# Mutating a minibinder against an L,D-transpeptidase

Our target is an L,D-transpeptidase, with this sequence: MLSELQERYTHKARSLNIKPSARRLFVSIESQTCWLDSDDDPLTRTFRVSTGTRPPSNQEGSNGTPTGLHRIQEKIGGGSRVGTVFKGRVSIGKQYEELDHKDREPNLITTRILWLSGLEPGHNQGPGHDSYERYIYFHGTNHEDKIGEPSSGGCIQLLNTEIIELFDLTTLGDHVYIS

Our starting minibinder is: MTQAERKAYLLPVYREAARRLRDIKFFSTSELKDAVREVGGEEMAEEFDRWTEYQEDDKVMILAKKLAQ

Predicted complex (target, then binder):
Amino acid sequence: MLSELQERYTHKARSLNIKPSARRLFVSIESQTCWLDSDDDPLTRTFRVSTGTRPPSNQEGSNGTPTGLHRIQEKIGGGSRVGTVFKGRVSIGKQYEELDHKDREPNLITTRILWLSGLEPGHNQGPGHDSYERYIYFHGTNHEDKIGEPSSGGCIQLLNTEIIELFDLTTLGDHVYIS
Amino acid sequence: MTQAERKAYLLPVYREAARRLRDIKFFSTSELKDAVREVGGEEMAEEFDRWTEYQEDDKVMILAKKLAQ
């Protein structure tokens, strides 16, 4: 599975005349798995994720996880405590455990945000199908018990400790291939 | 009904509900649903629930703020 994703990524990057990044993330929607492959580390890191509950889709409003070649455009939340809740990409100054029960029922964005932008014009970049304008992130969640199965509105969710690891291992511009 | 179709169906009520909350820095999906109920009644609040199911609370707020501009 990973090797097939790596081949698709290489072919796509070449077709777009884009030089591969030093670190590459591969997301399999089918297996709910993310791999981090780095030129500097022969060990591939593997993370269980949760993607959108709806079928994969690049269409705005679909609630599906978008596919294709992306990059990490922005990183938000460095230094925040585990479980810190973000709204509007800003910390609200509380961990989700500090919220009242009714405010903890929704799927919350916690801990770290890696905000993606698409690199494929007409597919994941552009009006109506732009992953950046759809606010597609890697992020932590208060619903950690659901990690490993589709459980988001399109974002890619990780355990709170694992989104920290992924955040610390990556930098702006690192490629993300989602399939 | 697809989620895109549901969003389009909700849009007039959702926009007005969002405008009622425009001066609040942070609000929840639950607070927005209450505003949707006030504007469009219980049927629209139920459709809002179906549309927002599993969606990140923050993305619901972000979209509402964009509509309220």

Every structure and binding effect you meet here is predicted by computation rather than measured.

## Round 1: D58G

We begin in the binder's fourth helix. Grafting D58G onto the parent sequence, our best design at any given moment, loosens its predicted grip on the target.

The aspartate lies against target K87 and I109 and hydrogen-bonds to the backbone of target G88. Glycine has no side chain to do any of that, and the variant cannot be placed on the target with confidence. Lost contacts may be the cause, and glycine also tends to destabilize helices. We keep D58.

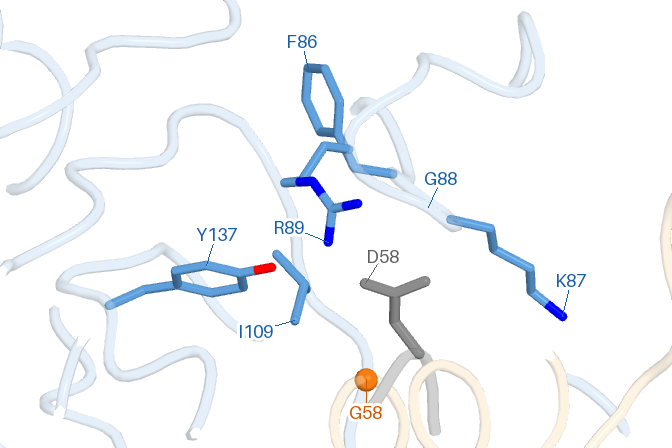
D58G laid onto the parent's pose, with the old residue in gray, the new in orange, and target residues including K87, G88 and I109 in blue. Throughout, dashed lines are the polar contacts of just the one model drawn; only those that persist from model to model count as bonds in the text.

## Round 2: M61F

Bearing M61F, also in helix 4, the binder is predicted to bind the target far more strongly.

Methionine touches target K87, while phenylalanine reaches G88 as well. A flat, rigid ring plausibly covers this target loop better than a flexible chain does. But notice what shifts elsewhere. Binder F26 meets target V90, the binder's F27 backbone hydrogen-bonds to target K87, and binder S28 bonds to target D103. Binder Q3 leaves target R54 and N63, and binder R6 no longer sits near the like charge of R54. The gain may therefore reflect a broader resettling. We carry M61F forward.

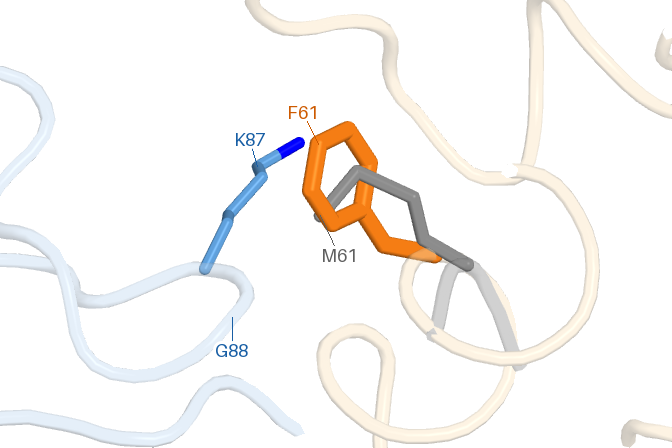
M61F beside target K87 and G88.

## Round 3: E56D

Introducing E56D into the loop before helix 4 keeps the binder's predicted affinity about the same.

Glutamate rests against target I109 and C155. Aspartate, a carbon shorter, gives these up and instead touches and hydrogen-bonds to target N107. Both acids bond to the backbone of target G153. Nearby, binder D57 picks up target P106, while binder Y54 and K59 lose their bonds to the backbones of target G153 and Y135, respectively. The trades appear to cancel, and we stay with E56.

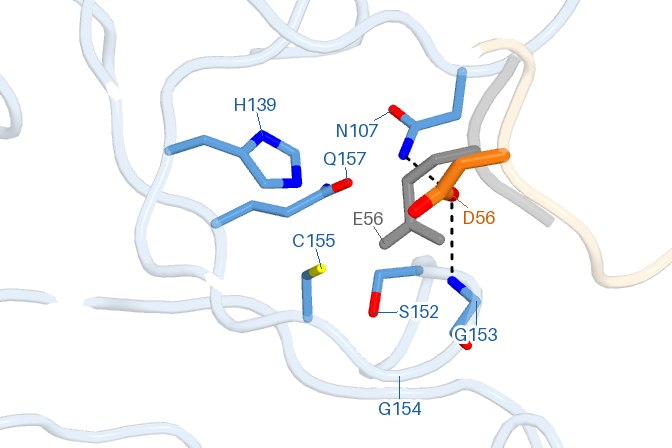
E56D with target residues including N107, G153 and C155.

## Round 4: F26Y

Now to the loop before helix 2. Grafting F26Y onto the parent sequence greatly loosens its modelled grip.

Phenylalanine nestles against target K87, V90 and I92. Tyrosine keeps K87 and I92 but loses V90, and binder F61 slips off target G88. Binder T29 and D58 gain contact with target P106 and K87, respectively, but binder E31 comes near target D103, acid against acid. One reading is that the added hydroxyl suits this greasy patch poorly and nudges the binder out of position. F26 stays.

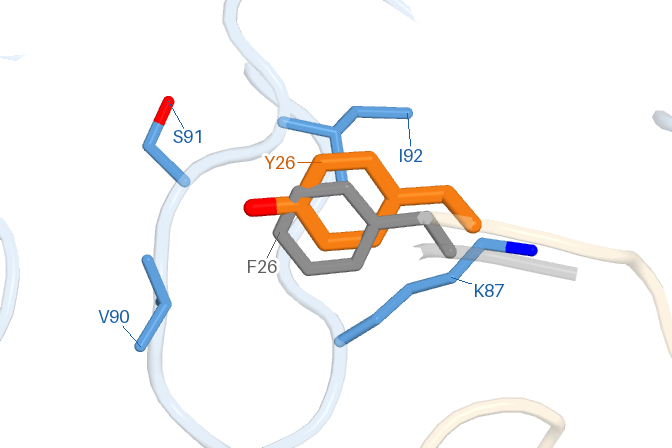
F26Y beside target K87, V90, S91 and I92.

## Round 5: D58Q

With D58Q in helix 4, the binder is expected to bind far less strongly.

In the current parent, D58 touches target I109 and hydrogen-bonds to target Y137 and the G88 backbone. With glutamine, no reliable bound arrangement emerges. Glutamine can form hydrogen bonds too, but it is longer and neutral, so the site may depend on aspartate's reach, its charge, or both. We leave this mutation behind.

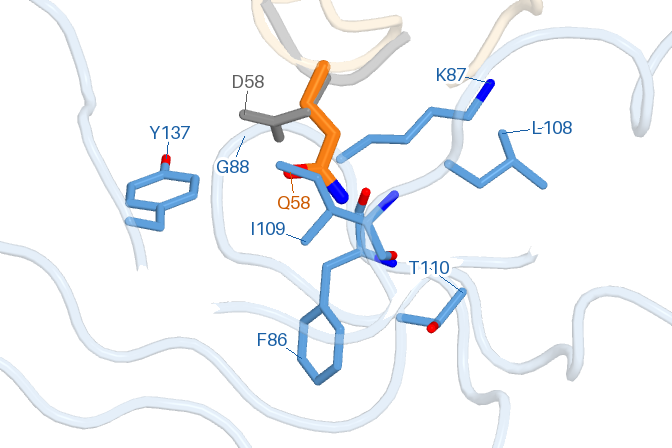
D58Q laid onto the parent's pose, with target residues including G88, I109 and Y137.

## Round 6: F27P

Introducing F27P into the loop before helix 2 raises the binder's predicted affinity.

Before and after, this residue hydrogen-bonds to target K87 through its backbone. Elsewhere, binder S28 merely stops resting against target D103, so the contacts don't explain the gain. Proline restricts backbone motion, and it may hold the loop in a shape suited to binding. F27P joins the parent sequence.

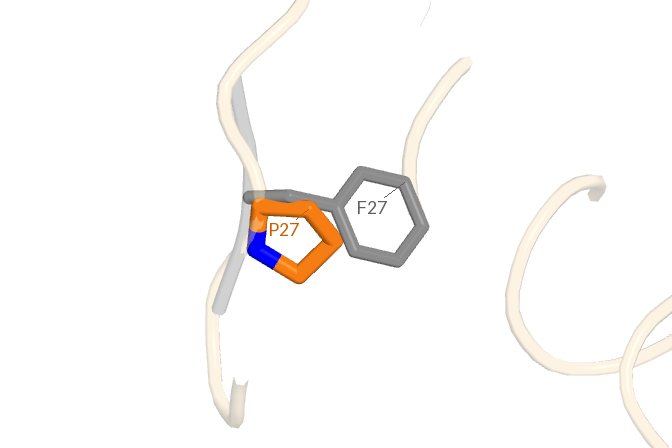
F27P, with no target residue close enough to be drawn.

## Round 7: I62V

Grafting I62V onto helix 4 of the parent sequence loosens its computed grip.

Isoleucine spans target G88 and Y135. Take away a carbon, and valine reaches only Y135. Binder D58 also loses its hydrogen bond to target Y137. The larger side chain seems to fill space against the target while helping to keep that nearby aspartate seated. We retain I62.

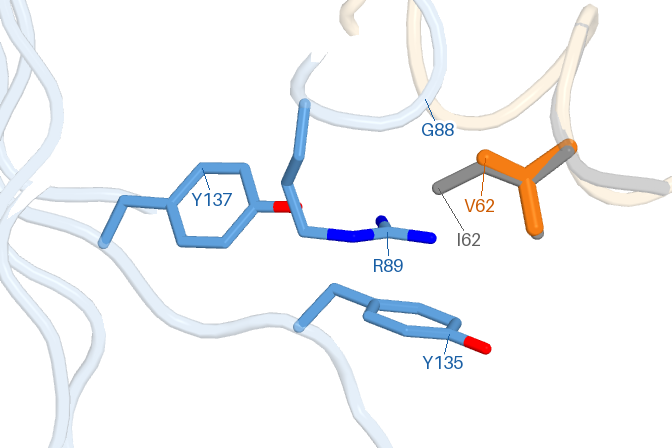
I62V among target G88, R89, Y135 and Y137.

## Round 8: T29V

Bearing T29V in helix 2, the binder is predicted to bind more strongly.

Threonine only grazes target P106, whereas valine settles against it. The two side chains are similar in size, but valine has a methyl where threonine has a hydroxyl, probably a better partner for proline's nonpolar ring. Meanwhile, binder E56 gains a hydrogen bond to the backbone of target C155, and binder Q55 loses its bond to target N63. We carry T29V forward.

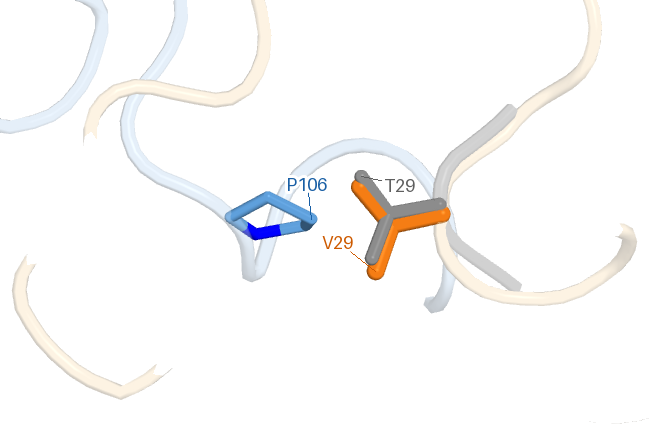
T29V beside target P106.

## Round 9: E56W

Introducing E56W into the loop before helix 4 sharply lowers the predicted affinity.

Here glutamate fits against target I109, G153 and C155, hydrogen-bonding to the backbones of G153 and C155. With tryptophan, the binder's placement becomes uncertain. Remember that aspartate is tolerated at this position. The site probably favors a modestly sized acid that accepts backbone hydrogen bonds, a job a bulky indole cannot do. E56 remains.

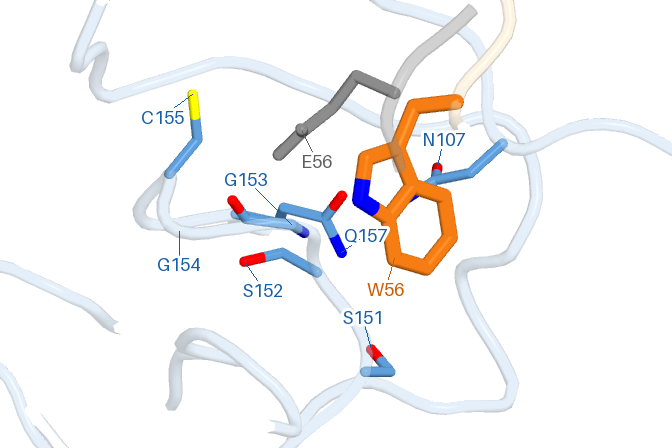
E56W with target residues including N107, G153 and C155.

## Round 10: D58A

Grafting D58A onto the parent sequence greatly weakens its expected hold on the target.

Alanine cannot make aspartate's hydrogen bonds to target G88 and Y137, and the variant has no dependable docked position. Alanine is generally comfortable in a helix, so damage to helix 4 is an unlikely explanation. That points us toward the missing carboxylate. The parent stands.

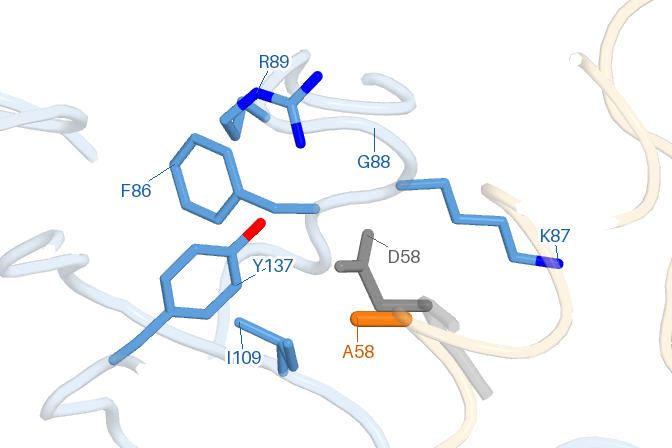
D58A laid onto the parent's pose, with target residues including G88, I109 and Y137.

## Round 11: K25E

With K25E in the loop before helix 2, the binder binds with essentially unchanged predicted strength.

Neither lysine nor glutamate makes lasting contact with the target. Although we are right next to binder F26, reversing the charge seems to matter little, presumably because this side chain has no partner across the interface. We keep K25.

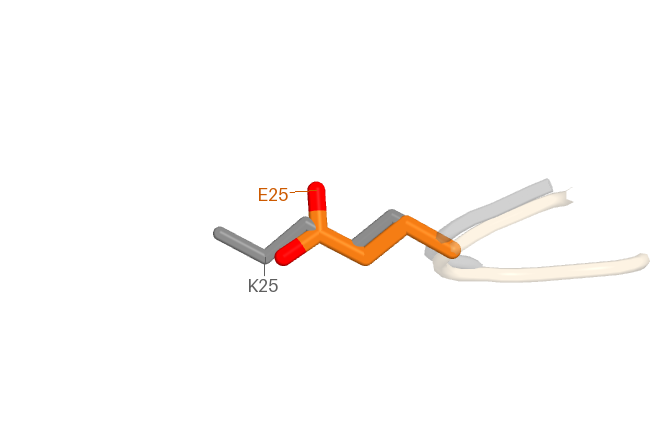
K25E, with no target residue near enough to be drawn.

## Round 12: L32I

Introducing L32I into helix 2 leaves the computed affinity about where it is.

These nonpolar side chains differ in where they branch, and neither steadily engages the target. Binder S30 does gain a hydrogen bond to target D103, so you can see that an extra bond need not bring a predicted benefit. L32 stays.

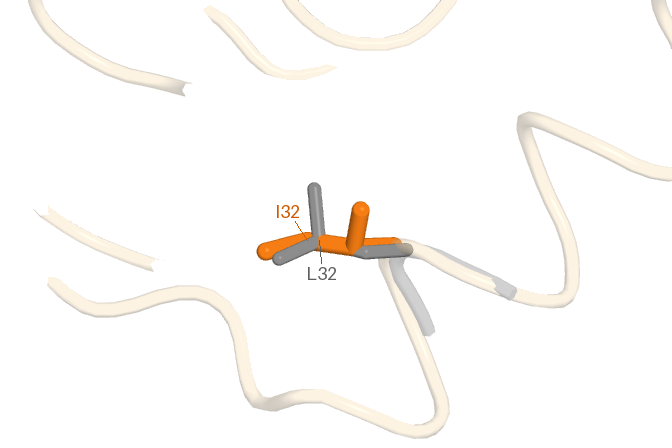
L32I, with no target residue within drawing range.

## Round 13: D58L

Grafting D58L onto helix 4 of the parent sequence severely loosens its predicted grip.

Leucine branches much as aspartate does, and in principle it could lie against target I109. But it offers no hydrogen bond to target Y137 or the G88 backbone, and no convincing complex emerges. Taken with glycine, glutamine and alanine, this suggests that the site needs a short side chain and a carboxylate together. We hold on to D58.

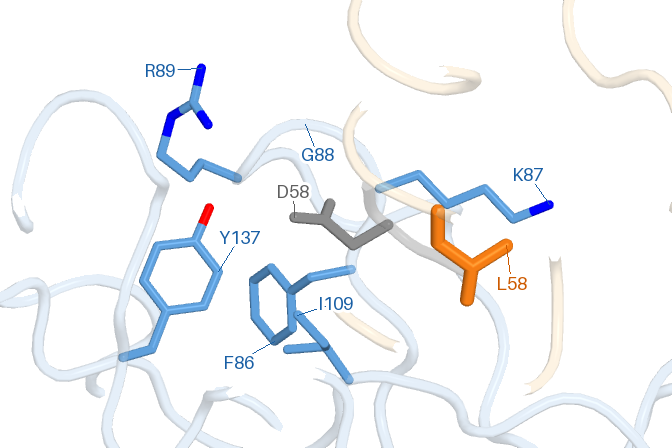
D58L laid onto the parent's pose, with target residues including G88, I109 and Y137.

## Round 14: F26Q

Bearing the loop mutation F26Q, the binder is predicted to bind far less strongly.

Like phenylalanine, glutamine touches target K87 and I92. It even adds hydrogen bonds to the backbones of target K87 and V90, while binder S30 bonds to target D103. The contacts alone would mislead us. Polar groups must shed water to bind, and the new bonds may not repay that cost or replace the ring's broad surface. As with tyrosine, added polarity seems unwelcome here. We keep F26.

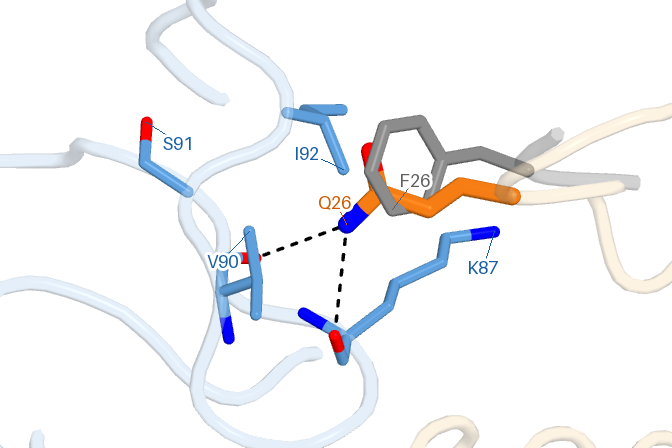
F26Q beside target K87, V90, S91 and I92.

## Round 15: S30A

Introducing S30A into helix 2 lowers the binder's modelled affinity.

Serine just brushes target K102 and D103, and alanine brushes only D103. Farther off, binder Q55 regains its hydrogen bond to target N63, binder Q3 loses touch with N63, and binder E56 loses its bond to the target's C155 backbone. The hydroxyl may suit these charged neighbors, but such faint contacts don't settle the cause. S30 is retained.

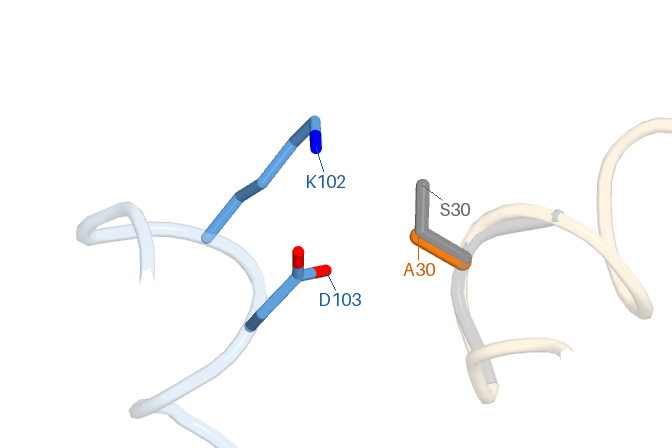
S30A near target K102 and D103.

## What this target wants

Our best design combines M61F, F27P and T29V, and is predicted to bind far better than the start, with a confidently modelled interface: MTQAERKAYLLPVYREAARRLRDIKFPSVSELKDAVREVGGEEMAEEFDRWTEYQEDDKVFILAKKLAQ

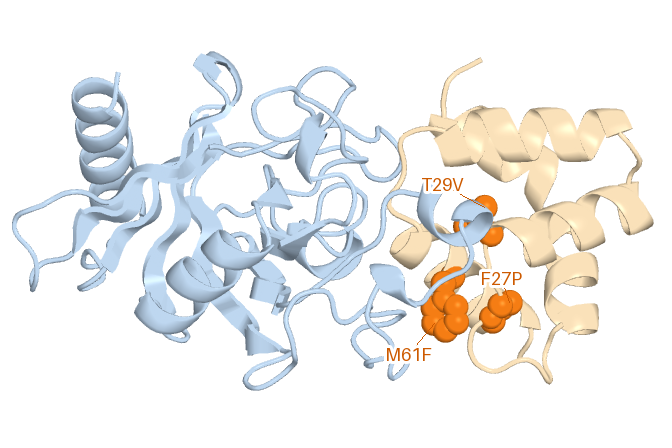
The final complex, with the target pale blue, the binder pale orange and the side chains changed by M61F, F27P and T29V as orange spheres.

So what should you take away? The predictions favor precisely placed acids on the binder. Position 58 wants aspartate, facing target Y137 and the G88 backbone, and position 56 takes glutamate or aspartate beside target G153. Around these, they favor nonpolar side chains: phenylalanines at 26 and 61 along the target loop carrying K87, isoleucine at 62 across target G88 and Y135, and valine at 29 against target P106. Proline at binder position 27 and serine at 30 are also preferred, for less certain reasons.

The modelled interface also includes binder Y54 against target T53, binder D57 in a salt bridge with target K87, and binder K59 and K66 bonding to target Y135, though no mutation tests them.

The predictions argue against replacing binder D58, putting a bulky ring at 56, shortening 62, or adding polarity at 26, even when that brings new hydrogen bonds.